Target, a nitroreductase: MALQGEYAPSTSDWARKQAETIEESGGTTGTSLNGMAVIVLTTVGAKSGKLRKSPLMRVEHDGEYLAVASLGGAPKNPQWYHNVVAHPEVDVRDGEQVGSYTAREISGAERDIWWERAVAAFPNYADYATKTSRVIPLFVLTPNN

Starting binder, an 87-residue minibinder: QQEEEIDEVLEYAYEILYKIQESSSVVKRRKYKRQIKKELKKKLNNEELEFVIKELEEMVKSKKEQREFIFFILMQVIEEMLQDEDD

In silico complex, binder last:
């Protein structure tokens, strides 16, 4: 039950090119960065209602994914964070598999557990957390079955 | 008009960051950093610019594998900083 709507690409967007490479190959190319797996998150634009695609580092546990709003430790959240808050139904492409998910922002002990998984998958997240005073938002993505 | 101007800045940023990623010369990488800093200063606020400059400094001094990783992250950051917060 994939998201429906108009896709709004930017012709100069590097992230767009990464996501499009993955999507155009059907999930067979562009799916890694420095040996670490990359997924594509599709969100509904908070204001435009258009579909946006964001490449994210793959963090997965028992069929759920984690979306980490790190933006490299920059001082503000990425725009897809606001899209997910407004529209928590998202798609995840993991290689050749595409599915529908519901996002839930997590806190407390649940956040601590998932953060450890995120850092294990991508150690740079620990460094990013030191670059900003904002608490990096985490969303657990639960499959819609 | 404004969207076309932002796209031109993003294409320029991509080109310059790619040159920093690929250049084995620290001197050339510093030159490219100064070039893109000049253009981004016109578009970014002080906090955003400070963050990007710090990342560029790390990119300039890093080995190619780390430069490739910083390129991936920094292009996303620059794009987000230049986008309208409404999408």
């Amino acid at each position: 039950m994939a998201l429906q709507g108009e896709y709004a690409p930017s012709t100069s967007d590097w992230a767009r090119k990464q996501a499009e490479t993955i999507e155009e190959s059907g999930g067979t190319t562009g799916t890694s960065l420095n040996g670490m797996a990359v997924i594509v998150l599709t969100t509904v634009g908070a204001k435009s209602g258009k579909l946006r695609k964001s490449p994210l580092m793959r963090v997965e546990h028992d069929g759920e994914y984690l979306a980490v709003a790190s933006l490299g430790g920059a001082p503000k959240n990425p725009q897809w964070y606001h899209n997910v808050v407004a529209h928590p139904e998202v798609d995840v492409r993991d290689g050749e598999q595409v599915g529908s998910y519901t996002a839930r922002e997590i806190s407390g002990a649940e956040r601590d557990i998932w953060w450890e998984r995120a850092v294990a998958a991508f150690p740079n997240y620990a460094d990013y957390a030191t670059k900003t005073s904002r608490v990096i938002p985490l969303f657990v993505l639960t499959p819609n079955n | 008009q404004q969207e076309e101007e932002i796209d031109e800045v993003l294409e320029y940023a991509y080109e310059i960051l790619y040159k920093i990623q690929e250049s084995s010369s620290v001197v050339k990488r510093r030159k490219y950093k100064r070039q893109i800093k000049k253009e981004l200063k016109k578009k970014l606020n002080n906090e955003e610019l400070e963050f990007v400059i710090k990342e560029l400094e790390e990119m300039v001094k890093s080995k190619k594998e780390q430069r490739e990783f910083i390129f991936f992250i920094l292009m996303q950051v620059i794009e987000e900083m230049l986008q309208d917060e409404d999408d």

The site runs from the target's Trp14 and Leu33, past Phe122, Tyr128 and the loop from Leu71 to Pro78, to a polar patch around Ser48 and Arg52. The binder meets it mainly through helix 4, with help from helices 1 and 3 and its tail.

None of these binders has been made or tested, and all structures and binding effects are computed. Each variant mutates the reference, the best binder so far, and is compared with it.

What impact does E68L/E85M have on binding strength?

Prediction: Essentially none, so the reference stays. In the binder's tail, Met85 rests against target Gln79, which the glutamate only grazed. On helix 4, Leu68 loses a faint contact with target Asn34 and finds no steady partner.

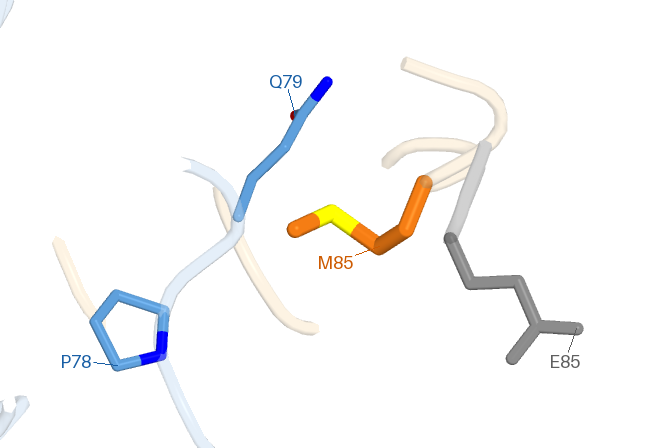
E85M beside target Pro78 and Gln79, with the old side chain gray, the new one orange and target residues blue. Here and below, any dashes link polar atoms that lie close in one sampled model; some don't hold up in repeat predictions, and the text doesn't count them.

Suppose E47M were introduced. What would happen to binding?

Prediction: Probably little change, and the mutation is not kept. On binder helix 3, methionine lies against target Pro75 just as glutamate does, suggesting that this contact needs only the side chain's carbon stretch.

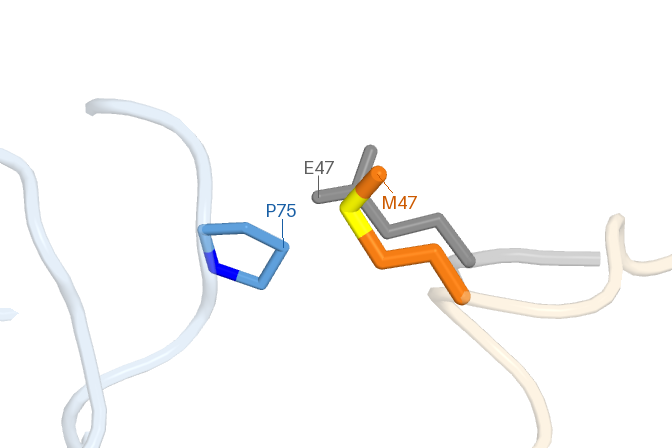
E47M beside target Pro75.

Should I expect F72L/M81P to boost binding?

Prediction: No, expect a decline. Binder Leu72 still touches target Trp14 and Leu33 but no longer reaches Gln18. Proline lacks the backbone NH that a helix needs, so binder Pro81 may distort helix 4. Its neighbor Glu80 does lose its hold on target Leu71 and Lys76.

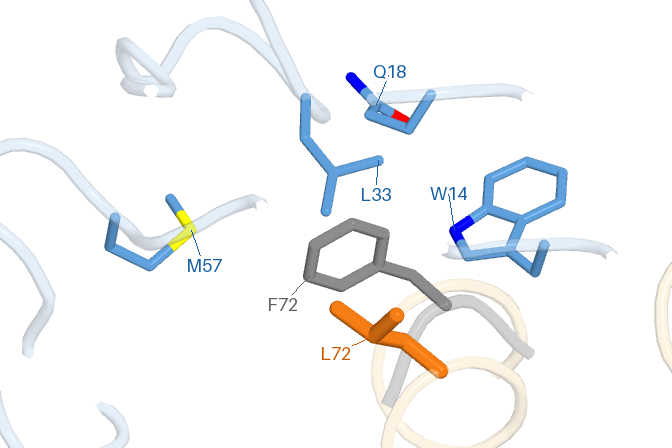
F72L with target Trp14, Gln18, Leu33 and Met57.

Does L10I/E11I show enhanced predicted affinity over the reference?

Prediction: No, it is comparable, and the reference stands. On binder helix 1, position 10 trades target Ser12 for Thr11, while position 11 goes from brushing target Thr11 to packing against Tyr7. These contacts seem roughly interchangeable.

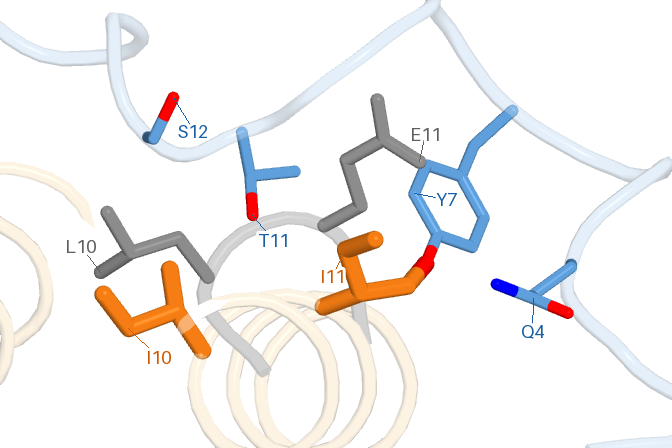
L10I/E11I with target Gln4, Tyr7, Thr11 and Ser12.

How does D7L/Y14M affect binding strength?

Prediction: It decreases. The binder's Tyr14 ring lies against target Trp14, whereas methionine makes no lasting contact. Binder Leu7 also loses the aspartate's light touch on target Thr11 and Ser12. Helix 1 plausibly misses its aromatic contact, though either mutation could contribute.

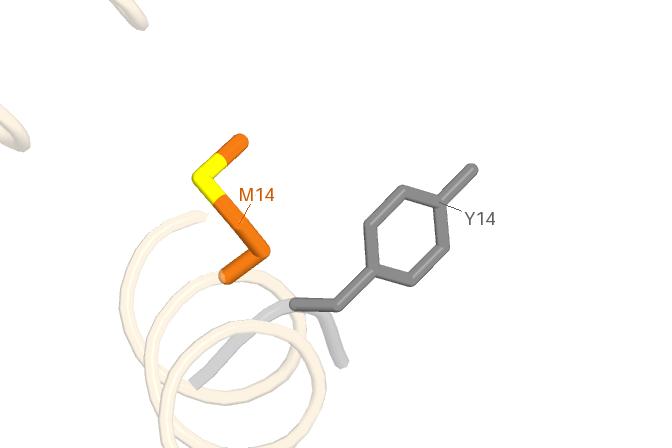
Y14M, with the old binder laid onto the new pose and no target residue near enough to draw.

If the binder carried E68L/M81F, what would happen to binding?

Prediction: It would likely improve, making this variant the reference. At the end of binder helix 4, Phe81 settles against target Ala74 and Lys76, which methionine hardly reached. A broad ring suits their methyl and methylene groups. Binder Leu68 again has no steady partner, so Phe81 is the likelier cause, although it is not tried alone.

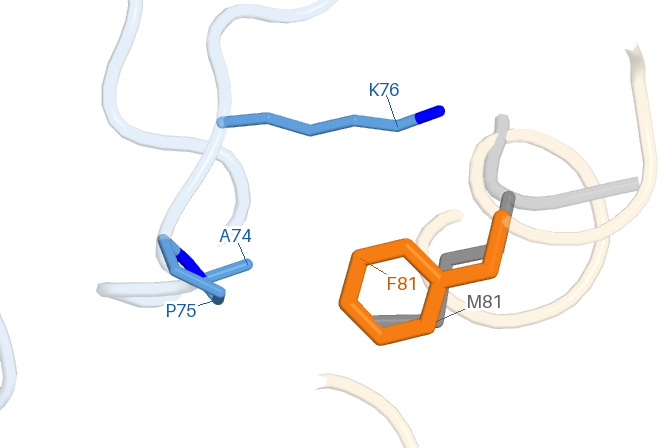
M81F with target Ala74, Pro75 and Lys76.

Is F69H/D87H likely to boost binding?

Prediction: No, a decline is expected. Binder His69 hydrogen-bonds to target Asn124 but gives up the phenylalanine's nonpolar contacts with Leu33 and Phe122. At the binder's tip, His87 loses the aspartate's salt bridge to target Arg52 and hydrogen bonds to Ser48 and Asn83. Either loss could matter.

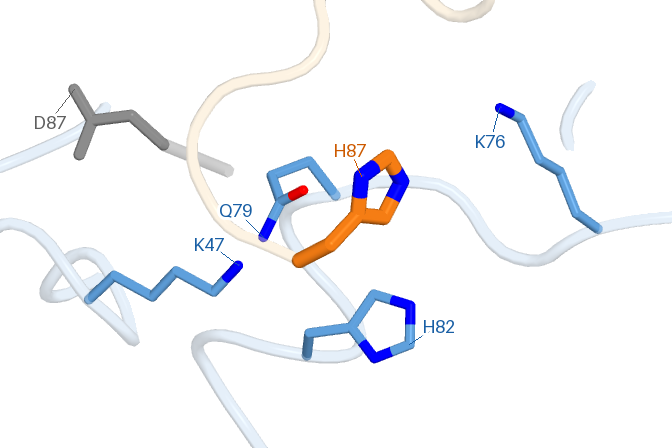
D87H with target Lys47, Lys76, Gln79 and His82, the old binder laid onto the new pose.

Does F51I/E80V have higher predicted affinity than the reference?

Prediction: No, it is diminished. On binder helix 3, Phe51 spans target Gly73, Ala74, Pro75 and Lys131, while isoleucine reaches only Ala74. Binder Val80 still touches target Leu71 and Pro78 but loses the hydrogen bonds to Lys76 and Gln79. Both shorter side chains appear to engage this loop less fully.

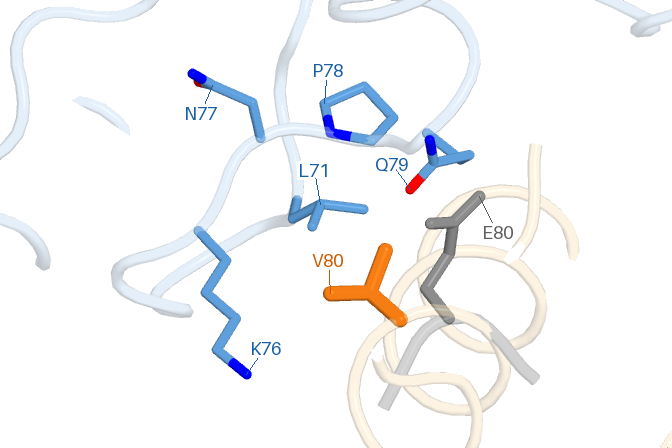
E80V with target Leu71, Lys76, Asn77, Pro78 and Gln79.

What is the impact of E79D/D87Y on binding strength?

Prediction: It is about the same, and neither mutation is kept. Binder Asp79 stays against target Ser12 and adds a hydrogen bond to Ser10. Binder Tyr87 gives up the salt bridge to target Arg52 but lies along Ala46, Lys47, Gln79 and His82, which may compensate.

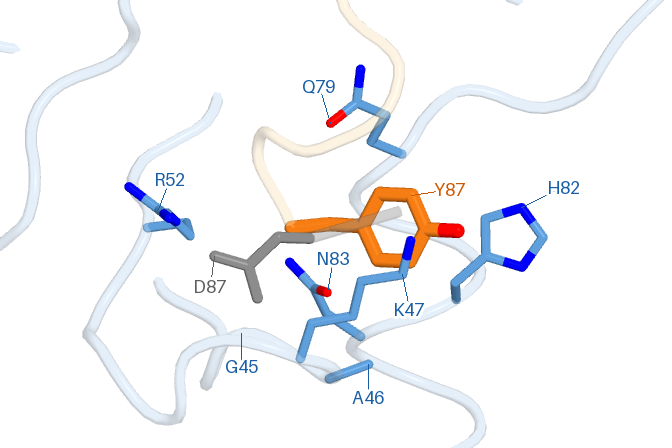
D87Y with target Gly45, Ala46, Lys47, Arg52, Gln79, His82 and Asn83.

Suppose V77Q/D87P were introduced. How would binding respond?

Prediction: Probably very little, leaving the reference in place. Binder Gln77 keeps the valine's contact with target Leu71 and adds hydrogen bonds to the backbone of Leu71 and Gly72. Binder Pro87 merely leans on target Arg52. Gains and losses may cancel, or the tail's polar bonds may count for little.

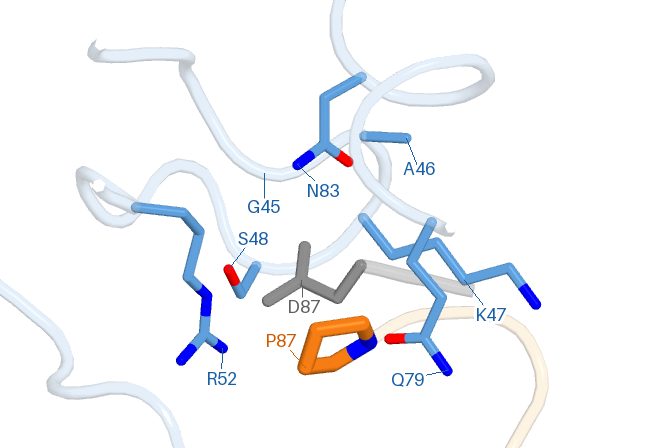
D87P with target Gly45, Ala46, Lys47, Ser48, Arg52, Gln79 and Asn83.

Should I expect a boost in binding from Q76L/E80K?

Prediction: No, expect a steep decline. The variant has no reliable docked structure, so its contacts are unknown. In the reference, binder Gln76 touches target Trp14, and binder Glu80 accepts a hydrogen bond from the backbone of target Gln79. Lysine cannot do that and would bring positive charge near target Lys76, but the leucine may also be responsible.

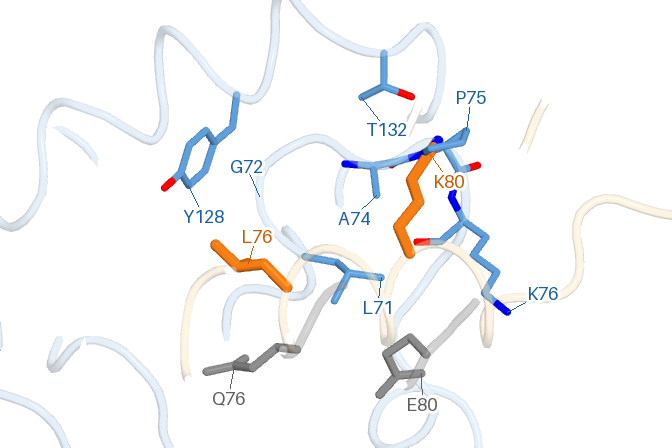
Q76L/E80K laid onto the earlier design's pose, with target Leu71, Gly72, Ala74, Pro75, Lys76, Tyr128 and Thr132.

Does F69W/Q83E show enhanced predicted affinity?

Prediction: No, it is comparable, so the reference holds. Binder Trp69 keeps the contacts with target Leu33 and Phe122 and extends to Asn34 and Met57. The larger ring apparently fits without adding much. Binder position 83 has no steady partner before or after.

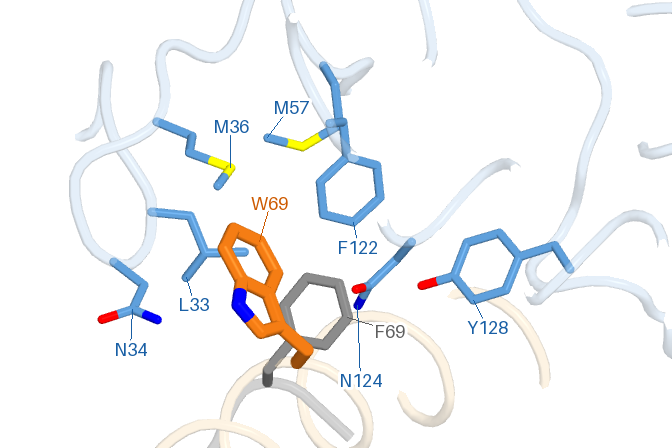
F69W with target Leu33, Asn34, Met36, Met57, Phe122, Asn124 and Tyr128.

What does K31I/M75D do to binding strength?

Prediction: It increases greatly, and this variant becomes the reference. Where binder Met75 only rests on target Trp14, Asp75 also hydrogen-bonds to Ser12 and to the backbone of Asp13 and Trp14. Backbone NH groups at the start of a helix are natural partners for a carboxylate. Binder Leu68 and Phe71 now meet target Trp14 too. Position 31, on binder helix 2, has no steady target contact either way, though an indirect effect is possible.

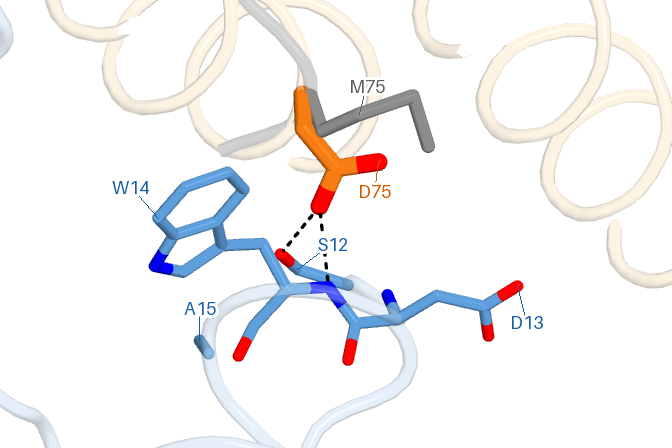
M75D with target Ser12, Asp13, Trp14 and Ala15.

What would happen to binding with F69S/F71L?

Prediction: It would probably weaken sharply. Binder Phe69 covers target Leu33, Asn34 and Phe122, whereas the small, polar serine just skims Asn34. Binder Leu71 retains the contact with target Trp14. Binder Glu65 and Leu68 also let go of target Asn34 and Leu33 respectively, suggesting that this end of helix 4 loosens.

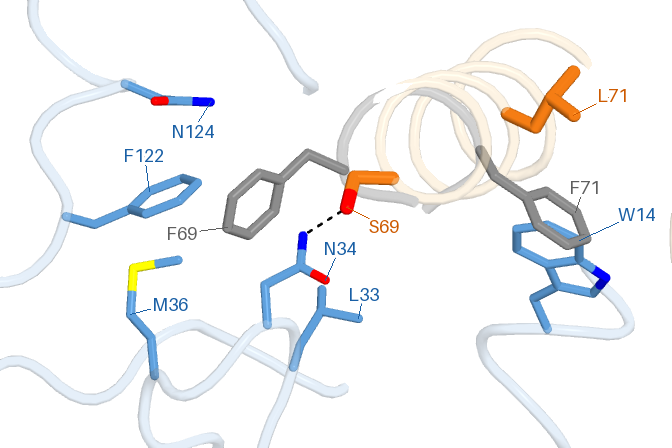
F69S/F71L with target Trp14, Leu33, Asn34, Met36, Phe122 and Asn124.

Can I expect Q76I to boost binding?

Prediction: No, expect a large decline. Binder position 76 touches target Ala15 with either side chain, so its own contacts do not explain the result. Elsewhere, binder Tyr14, Glu65 and Leu68 lose contacts with target Asp13, Asn34 and Trp14 respectively. A nonpolar, branched residue may seat helix 4 less well than glutamine.

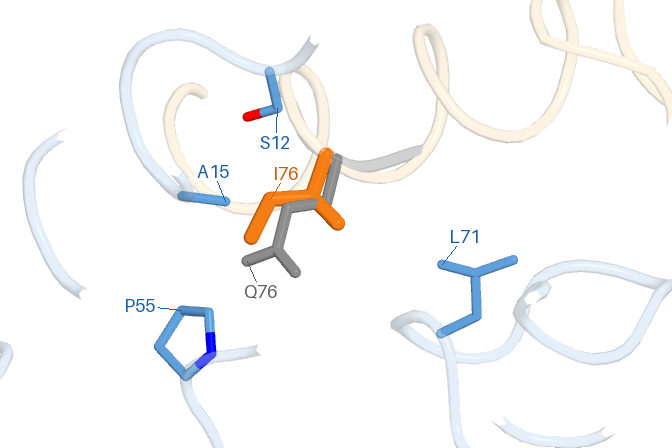
Q76I with target Ser12, Ala15, Pro55 and Leu71.

Is predicted affinity enhanced in Q76I/D87Q?

Prediction: No, it is diminished. Binder Ile76 again touches target Ala15. Binder Gln87 loses the salt bridge to target Arg52 and keeps just a backbone hydrogen bond to Ser48. Q76I alone is enough for a decline, and the contacts do not explain why the pair fares less badly.

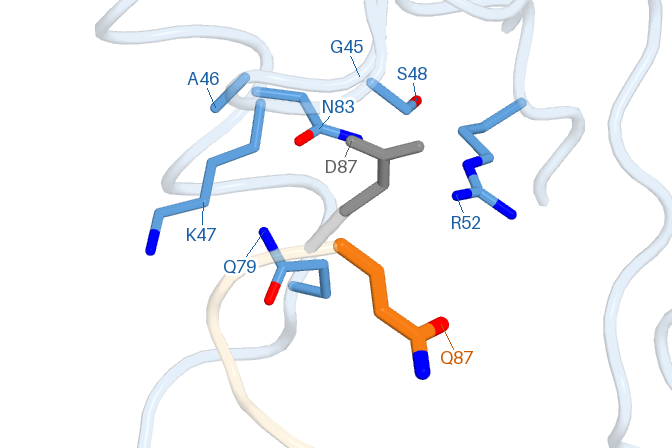
D87Q with target Gly45, Ala46, Lys47, Ser48, Arg52, Gln79 and Asn83.

What impact does F69I/F72A have on binding strength?

Prediction: It increases, and both mutations join the reference. Binder Ile69 preserves the contacts with target Leu33, Asn34 and Phe122. Binder Ala72 releases target Leu33 but stays against Trp14. Neither gains a partner, so any explanation is tentative, but removing two bulky rings may let helix 4 sit more comfortably.

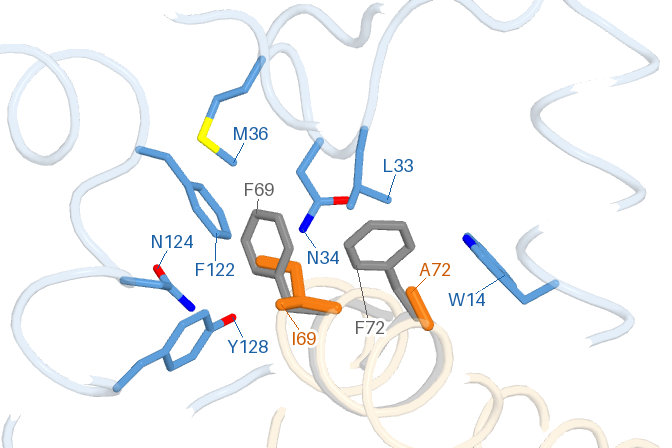
F69I/F72A with target Trp14, Leu33, Asn34, Met36, Phe122, Asn124 and Tyr128.

Suppose Y14G/E85D were introduced. What would binding do?

Prediction: It would probably weaken. Binder Tyr14 lies across target Asp13, Trp14 and Lys17, while glycine holds none of them and tends to destabilize helices. Binder Asp85 also loses a backbone hydrogen bond to target Lys47. Both variants lacking the tyrosine decline, though each carries a second mutation.

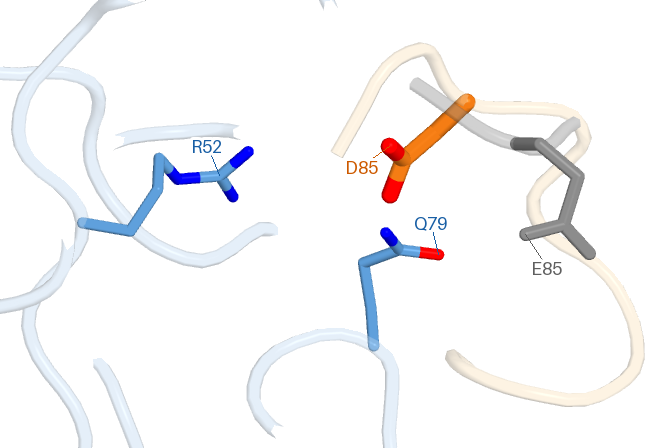
E85D with target Arg52 and Gln79, the old binder laid onto the new pose.

Should I expect E79S to boost binding?

Prediction: Yes, a boost is likely, and the mutation is kept. Binder Ser79 preserves the glutamate's hydrogen bond to target Thr11 and adds one to the backbone of Ser12. It also removes a negative charge near target Asp13 and binder Asp75, which may ease repulsion. The earlier aspartate at this position retains that charge, and its variant shows no gain.

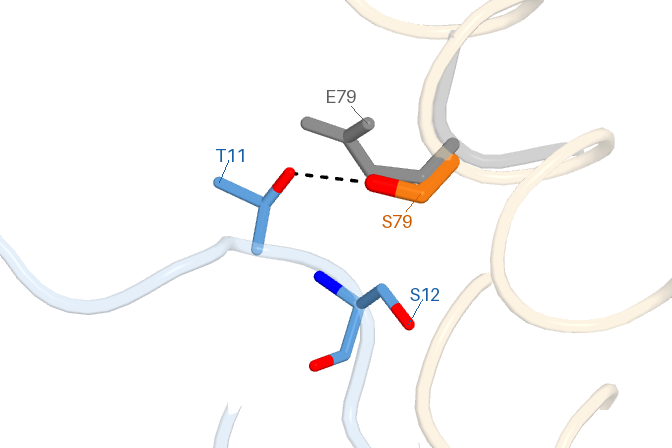
E79S with target Thr11 and Ser12.

The best design combines K31I, E68L, F69I, F72A, M75D, E79S and M81F. It is predicted to bind far better than the starting binder, with a confidently modelled interface.

Final sequence: QQEEEIDEVLEYAYEILYKIQESSSVVKRRIYKRQIKKELKKKLNNEELEFVIKELEEMVKSKKEQRLIIFAILDQVISEFLQDEDD

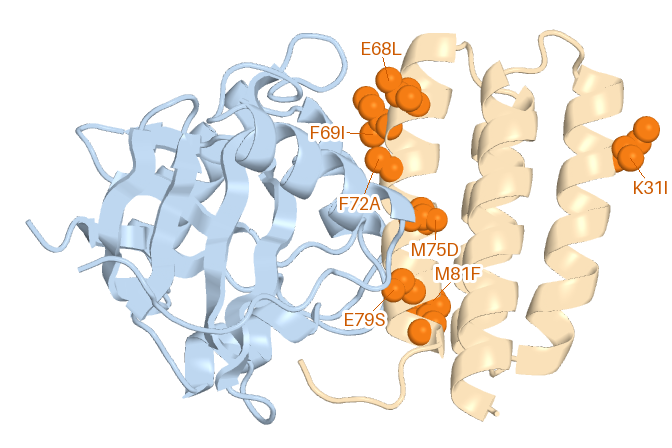
The final complex, with the target pale blue, the binder pale orange and side chains that differ from the start as orange spheres.

What does this target want from a binder?

The predictions favor an interface carried by helix 4, with short polar residues facing the target's Thr11 to Trp14: aspartate at binder position 75 and serine at 79. Around target Trp14 and Leu33, they favor nonpolar contacts from binder Leu68, Phe71 and a small Ala72, with Tyr14 alongside. Binder position 69 suits a sizeable hydrophobic residue against target Leu33 and Phe122. Along the target's Leu71 to Pro78 loop, the preferred binder residues are Phe51, Phe81 and a hydrogen-bonding Glu80, while binder Gln76 is best retained beside target Ala15. Binder positions 10, 11, 47 and 87 appear more tolerant.

The clearest thing to avoid is isoleucine at binder position 76. With less certainty, because the mutations come in pairs, the predictions also disfavor leucine there, polar residues at 69, valine or lysine at 80, proline at 81, and loss of the rings at 14 and 51.